Student: The target is citrate lyase acyl carrier protein from Treponema: MEILHAATAGTLESSDVQITVLPSGELDVTIESDVIHQYGNHIRQLIMDALQRMGVQRGEIRVIDKGALDCTLEARLETVLHRAADKLVPEKWGK

The starting nanobody is: EVQLVESGGGVVQPGGSLRLSCVASRIDISNRIMAWYRQTPGNQRDWLATIFGNGSTDYADSVKGRFTVSRDNAKNTVYLQMNSLRPEDTALYYCRDLYYDYWGQGTLVTVSS

Backbone model:
């Protein structure tokens, strides 16, 4: 899976996570979380497992966690990665 | 204690070759995303190469065709084969486990006539 353009999924609301992905020359993941010291390693493991599973080799992944459940984080990540990798991103309607 | 230990650095003439090793202890790096970086004094670390869990590899343009990253899961080791070395390749070389964001201590490579 190739990251072709910027995309964002999720919100900064309580119990959610906002994930932004950008094209990059390398693979790098940065994580901010209200609970970084307690759960930062777990959050990183979930992200890295998903990136490997989806075959992402290059991209900048920025995660801002507000206490999301694992399933929420995984859903947001999958959504944002598919958006960013979509080669057929709709052009403006009614050109 | 988890450690990544780089070795194989040294002094080599331009056009020469070196093979760097990164041995992990107390962590299994089999099938993990591992990467090589280098750094010169006063500069940020530059990404060079990544080896992915499925064995696929990716390279920065500056080293593509000259450097090869590989792995030996039985030895819990990642390698960087460096060929056609240039003075500009002089740097401290680090391996990184991207899965846990661990870094090694670095091994020095000096390319000079």
């Amino acid at each position: 899976m190739e990251i072709l353009h910027a995309a964002t999924a999720g919100t900064l609301e309580s119990s959610d996570v906002q994930i932004t992905v950008l094209p990059s020359g390398e693979l790098d993941v940065t994580i901010e979380s209200d609970v970084i010291h307690q759960y930062g390693n777990h959050i990183r493991q979930l992200i890295m497992d998903a990136l490997q599973r989806m075959g992402v080799q290059r991209g900048e992944i920025r995660v801002i966690d507000k206490g999301a459940l694992d399933c929420t984080l995984e859903a947001r990540l999958e959504t944002v990665l598919h958006r960013a990798a979509d080669k057929l991103v709709p052009e403006k309607w009614g050109k | 204690e988890v450690q990544l230990v780089e070795s194989g650095g040294g002094v080599v003439q331009p056009g020469g070759s070196l093979r760097l090793s990164c041995v992990a202890s107390r962590i299994d790096i089999s099938n993990r995303i591992m990467a090589w970086y280098r750094q010169t004094p006063g500069n940020q670390r530059d990404w060079l190469a990544t080896i992915f869990g499925n064995g696929s590899t990716d390279y920065a343009d500056s080293v593509k065709g000259r450097f090869t990253v590989s792995r030996d899961n039985a030895k819990n080791t990642v390698y960087l084969q460096m060929n056609s070395l240039r003075p500009e390749d002089t740097a401290l070389y680090y391996c990184r486990d991207l899965y846990y964001d661990y870094w090694g201590q670095g091994t020095l490579v000096t390319v000079s006539s």

Tutor: All structures and binding outcomes here are computed predictions, untested by experiment.

Student: The first variant makes Y99H and D101Y in the binder's CDR3. Y99 lies against target Q45, M48 and D49 and hydrogen-bonds to D49, while D101 touches target R44. What happens?

Tutor: The pair is predicted to destabilize the complex severely, so the starting design remains the parent. No reliable pose emerges. Histidine may be too short to replace tyrosine along the target helix, but either change could be responsible.

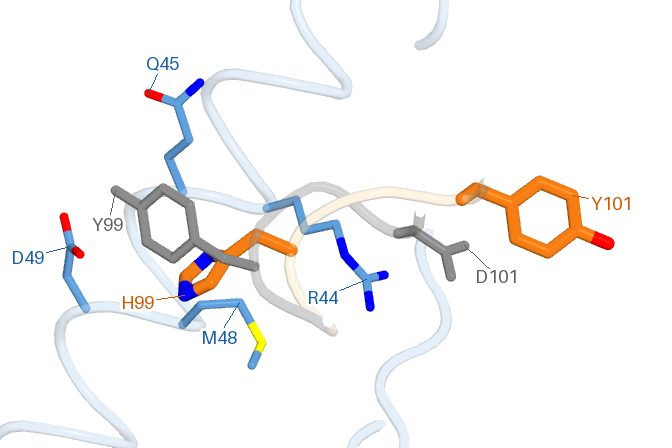
Y99H and D101Y are overlaid on the parent's pose, with old side chains gray, new ones orange and target R44, Q45, M48 and D49 blue. The close-ups each come from a single predicted structure, whose polar contacts are dashed; the text goes by what most predictions agree on, which may be fewer bonds.

Student: What about D58S with D101N? In CDR2, D58 forms a salt bridge with target R58, and in CDR3, D101 meets target R44.

Tutor: This is predicted to weaken binding greatly, and the parent stays. Both changes remove a negative charge, but without a dependable pose, the contacts cannot explain the loss.

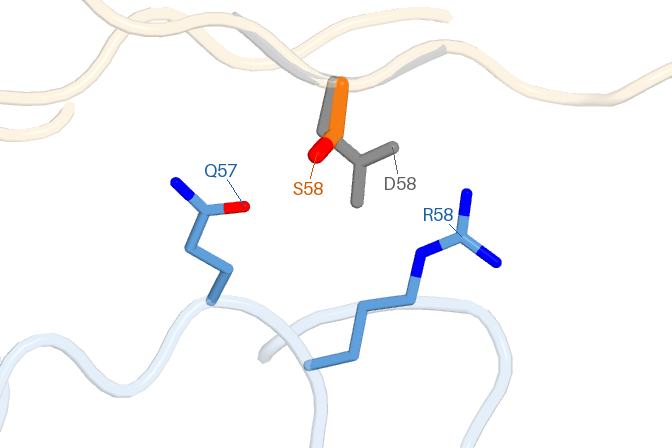
D58S is overlaid on the parent's pose beside target Q57 and R58.

Student: And I33H with G53H? I33 in CDR1 grazes target L27, M48 and Q52, and G53 in CDR2 just reaches that same Q52.

Tutor: Binding is predicted to diminish sharply, so neither is kept. The binder's placement becomes uncertain. Perhaps two polar rings fit poorly where an aliphatic side chain and a glycine sat.

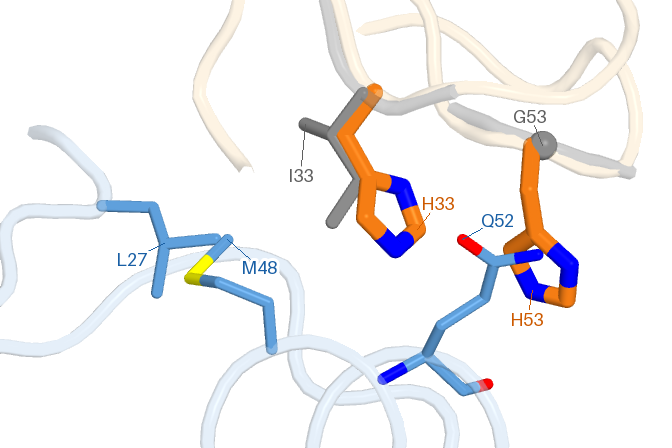
I33H and G53H appear on the parent's pose near target L27, M48 and Q52.

Student: Suppose D58S comes with F52L. In CDR2, F52 rests on target Q57, and D58 pairs with target R58.

Tutor: That is predicted to leave binding about the same, and the parent is retained. L52 still touches target Q57, and S58 touches target R58 without a salt bridge. Binder S56 and Y59 lose their hydrogen bonds and W47 leaves target R58, but I33 settles against target L27 and Y99 gains a backbone hydrogen bond to target R44. These shifts may cancel, and the salt bridge appears dispensable.

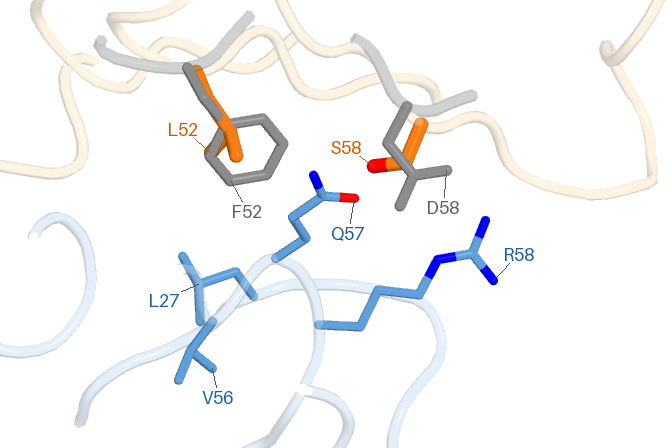
F52L and D58S are shown with target L27, V56, Q57 and R58.

Student: How do F52Y and Y99P fare? F52 contacts target Q57, while Y99 covers target Q45, M48 and D49.

Tutor: They are predicted to destabilize the complex greatly and are dropped. There is no trustworthy pose. Proline removes the aromatic ring and constrains the backbone, which could distort CDR3, though F52Y may contribute.

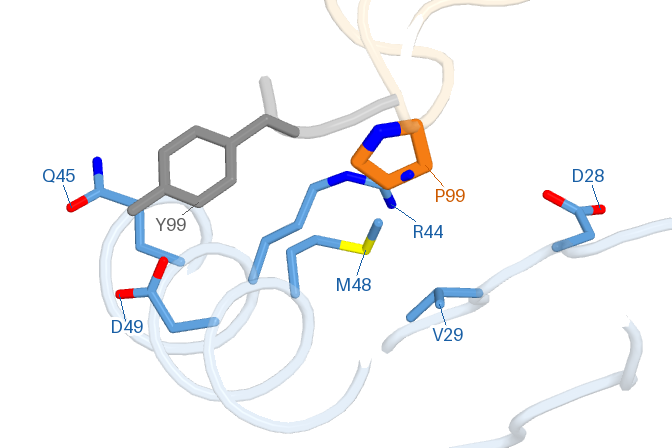
Y99P is placed on the parent's pose near target R44, Q45, M48 and D49.

Student: With those same starting contacts, what do F52W and Y99R do?

Tutor: Binding is predicted to weaken drastically, leaving the parent in place. Arginine could in principle pair with target D49, yet no convincing pose forms. Losing the tyrosine ring or enlarging binder position 52 may be the cost.

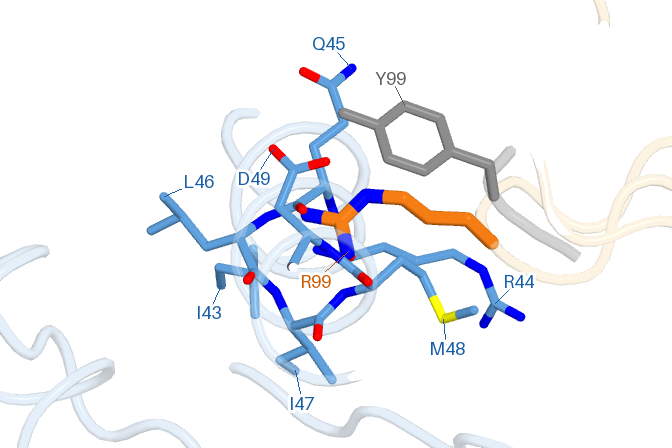
Y99R is overlaid on the parent's pose beside target residues I43 through D49.

Student: What about Y100F alone? This CDR3 tyrosine leans on target Q45.

Tutor: It is predicted to strengthen binding, and this variant becomes the parent. F100 now meets target N41. Binder I33 gains contact with target L27, L98 with target M48, and Y99 hydrogen-bonds to target Q52. Removing the hydroxyl probably lets the ring shift and the neighboring residues sit more snugly.

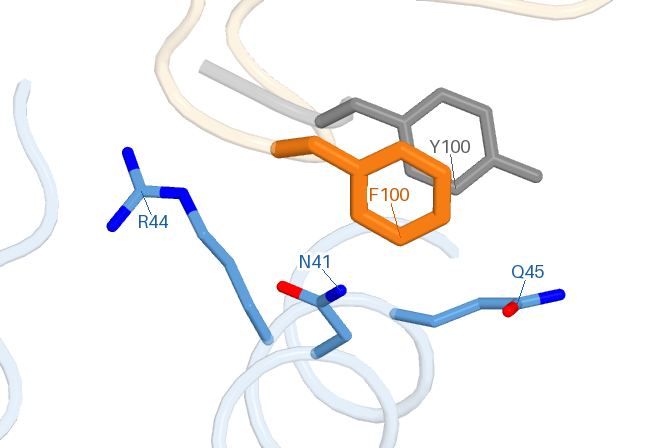
Y100F is shown with target N41, R44 and Q45.

Student: On that parent come D58T and D101Q. D58 has its salt bridge to target R58, and D101 touches target R44.

Tutor: Together they are predicted to boost binding, and both carry forward. T58 lies against target Q57 and R58, Q101 stays on target R44, and F52 reaches target L27. Binder I33 and W47 each give up some packing, and R96 loses its salt bridge to target D28. Fit may matter more than charge here, although neither change can take sole credit.

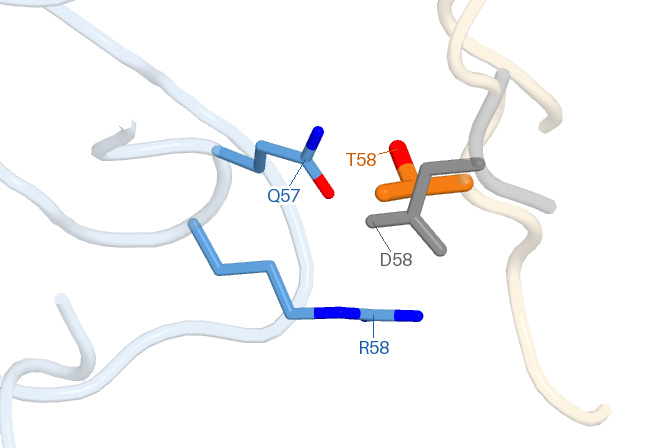
D58T is shown beside target Q57 and R58.

Student: Next are G53W and Y59E in CDR2. G53 now has a backbone hydrogen bond to target Q52, as Y59 does to target R58.

Tutor: This variant is predicted to diminish binding greatly and is set aside. W53 presses on target Q52 without the hydrogen bond, and E59 hardly reaches target R58. Binder Y37 gains packing on target E26, but N31 and I33 lose their hold on target Q52, and F52 leaves target L27. The bulky indole may displace the loops around that glutamine.

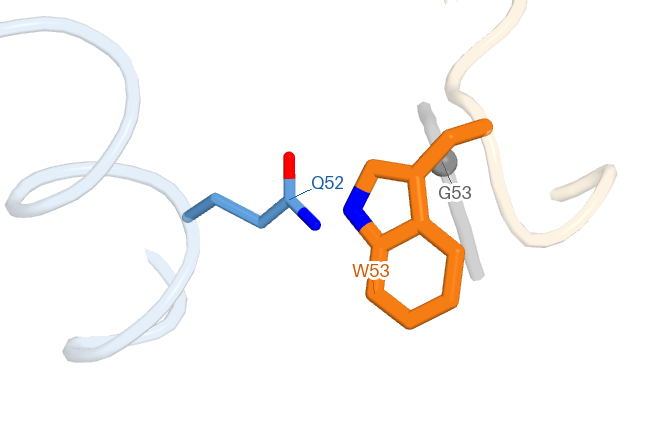
G53W is shown next to target Q52.

Student: And Y59L with R96W? Y59 has that backbone bond to target R58, while R96 in CDR3 sits near the like-charged target R44.

Tutor: The combination is predicted to destabilize the complex severely, so the parent stands. No pose is credible. Any relief from repulsion may be outweighed by tryptophan's bulk or the loss of the tyrosine.

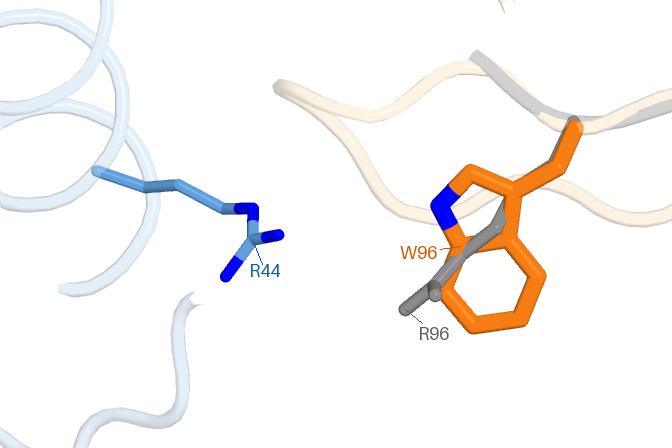
R96W is laid onto the parent's pose near target R44.

Student: What follows from N54R and Y99F? N54 in CDR2 brushes target Q52. Y99 spans target Q45, M48 and D49, with hydrogen bonds to target D49 and Q52 and a backbone one to target R44.

Tutor: They are predicted to weaken binding sharply, and neither is adopted. The binder has no clear placement. Phenylalanine lacks the hydroxyl for those side-chain hydrogen bonds, a plausible cause, though the new arginine cannot be excluded.

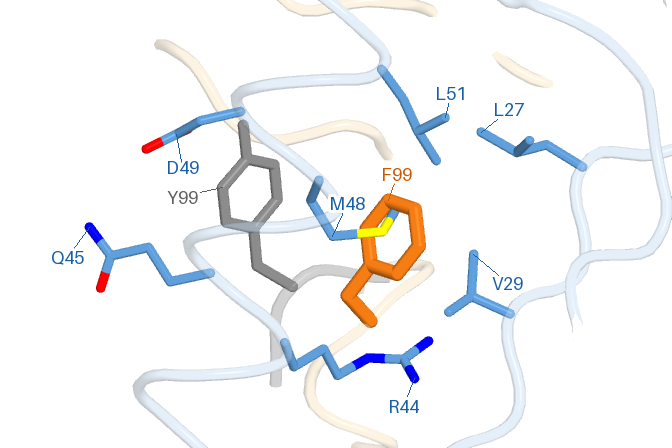
Y99F is overlaid on the parent's pose near target R44, Q45, M48 and D49.

Student: How about S56D and R96K? S56 in CDR2 hydrogen-bonds to target Q57, and R96 is close to target R44.

Tutor: Predicted binding is essentially unchanged, so the parent stays. D56 keeps the hydrogen bond, K96 makes no lasting target contact, and F52 slips off target L27. Easing the repulsion may offset the lost packing.

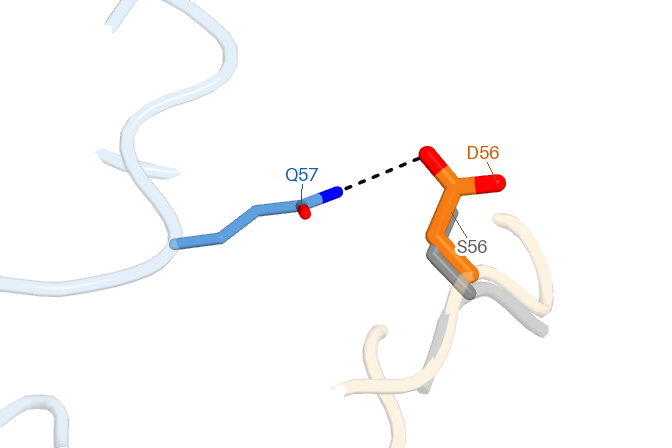
S56D is shown with target Q57.

Student: Then take T58Q and Q101W. T58 rests against target Q57 and R58, and Q101 against target R44.

Tutor: Binding is predicted to diminish greatly, and both are discarded. Q58 adds hydrogen bonds to target Q57 and R58, and W101 touches target I31 as well as R44. However, framework Y37 loses its hydrogen bond to target E26, and F100 leaves target N41. Larger side chains may win local contacts while shifting the rest of the binder.

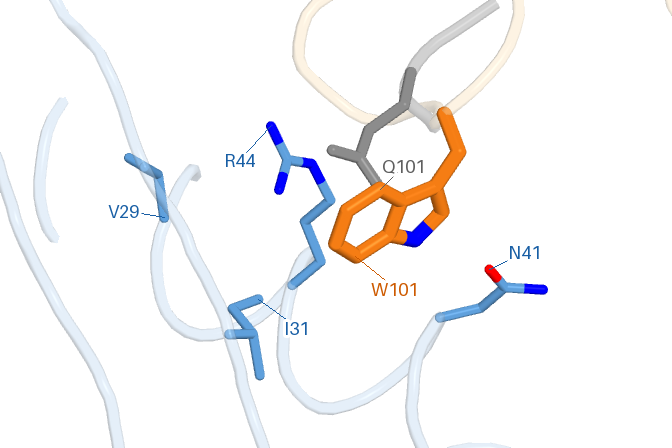
Q101W is shown among target V29, I31, N41 and R44.

Student: What of D28T and R32N in the binder's CDR1? Neither original residue touches the target consistently.

Tutor: The pair is predicted to stabilize the complex, giving a new parent. T28 still has no steady contact, and N32 only skims target Q52. Elsewhere, L98 gains packing on target L27, and Y99 hydrogen-bonds to the backbone of target D49. The changed residues' own contacts do not explain the gain, which may come through loop shape.

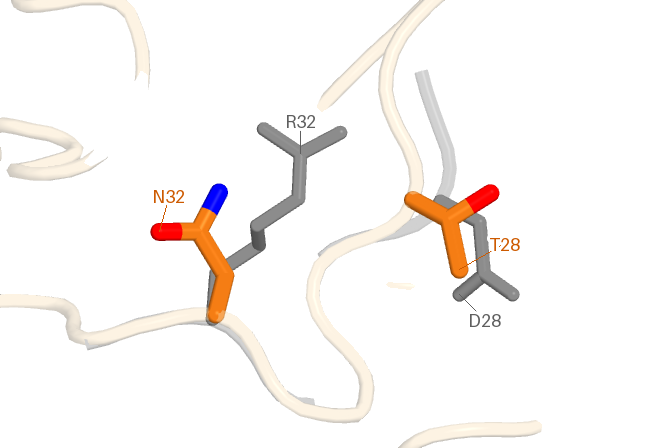
R32N and D28T are shown with no target residue close enough to draw.

Student: And G53L with L98M? G53 has its backbone bond to target Q52. L98 in CDR3 nestles against target L27 and M48, with a backbone hydrogen bond to target R44.

Tutor: These are predicted to weaken binding and are not kept. M98 retains the backbone bond but loses the hydrophobic packing. L53 touches target Q52, which loses its hydrogen bonds with binder positions 31, 53 and 99. Branched leucine may suit position 98 better while crowding position 53.

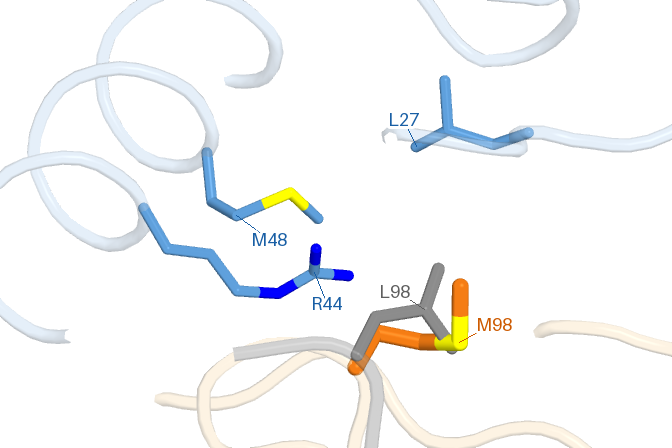
L98M is shown with target L27, R44 and M48.

Student: What about G53A with Q101D? G53 bonds to target Q52, and Q101 lies on target R44.

Tutor: This variant is predicted to destabilize the complex, so the parent holds. D101 forms a salt bridge with target R44, and R96 regains one with target D28. Yet A53 scarcely contacts target Q52, binder N31 and Y59 lose their backbone hydrogen bonds, and T58 leaves target Q57. Even a methyl at position 53 may disturb the fit, or the salt bridges may pull the binder askew.

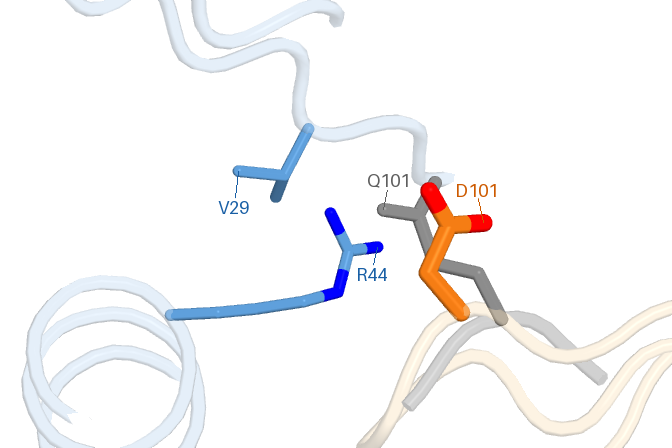
Q101D is shown beside target V29 and R44.

Student: How do F52I and G53P fare? F52 sits on target Q57, and G53 has that backbone bond to target Q52.

Tutor: They are predicted to diminish binding severely and are rejected. No reliable pose remains. Proline may forbid a CDR2 turn that glycine allows, though isoleucine could also contribute.

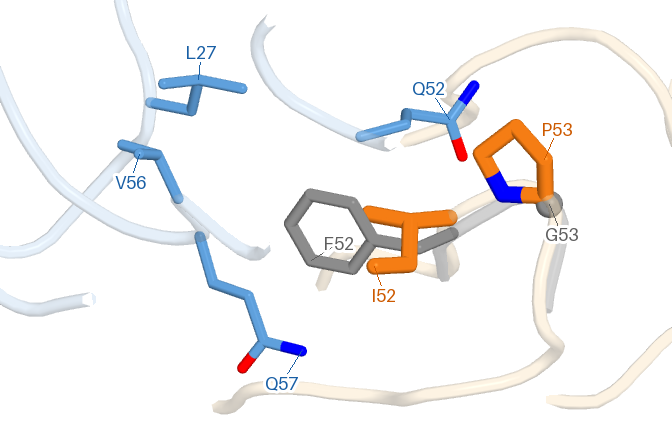
F52I and G53P are overlaid on the parent's pose near target L27, Q52, V56 and Q57.

Student: Which design comes out best overall?

Tutor: The one carrying D28T, R32N, D58T, Y100F and D101Q, a set that is predicted to strengthen binding greatly over the start: EVQLVESGGGVVQPGGSLRLSCVASRITISNNIMAWYRQTPGNQRDWLATIFGNGSTTYADSVKGRFTVSRDNAKNTVYLQMNSLRPEDTALYYCRDLYFQYWGQGTLVTVSS

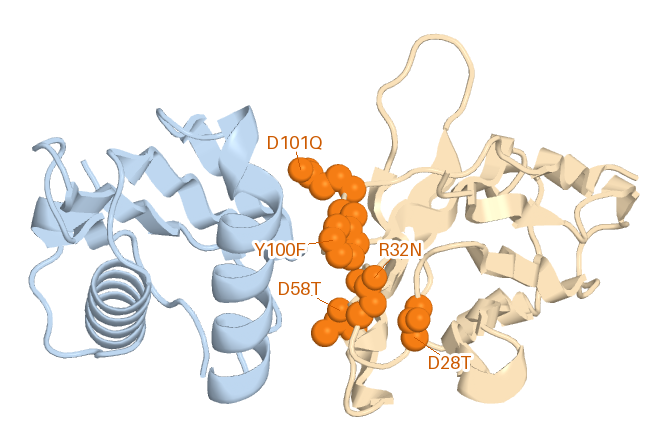
The final complex shows the target in pale blue and the binder in pale orange, with side chains that differ from the start as orange spheres.

Student: So what does this target want from a binder?

Tutor: The predictions favor a CDR3 fitted closely to the target helix. That means leucine at 98 against target L27 and M48, and tyrosine at 99, which lies along the helix and hydrogen-bonds to target D49 and Q52. Phenylalanine at 100, finally resting on target Q45, is the only change shown to help by itself. Neutral glutamine at 101 and threonine at 58 work as a pair against target R44 and R58.

They also favor glycine at 53, which joins binder N31 and I33 around target Q52. Binder F52 and a small hydrogen-bonding residue at 56 hold target Q57, Y59 makes a backbone bond to target R58, and framework Y37 and W47 engage target E26.

The predictions argue against replacing binder G53 or Y99, or putting tryptophan at 96 or 101, although every such variant carries a second change. Extra salt bridges or bulk are not expected to pay when existing hydrogen bonds are lost with them.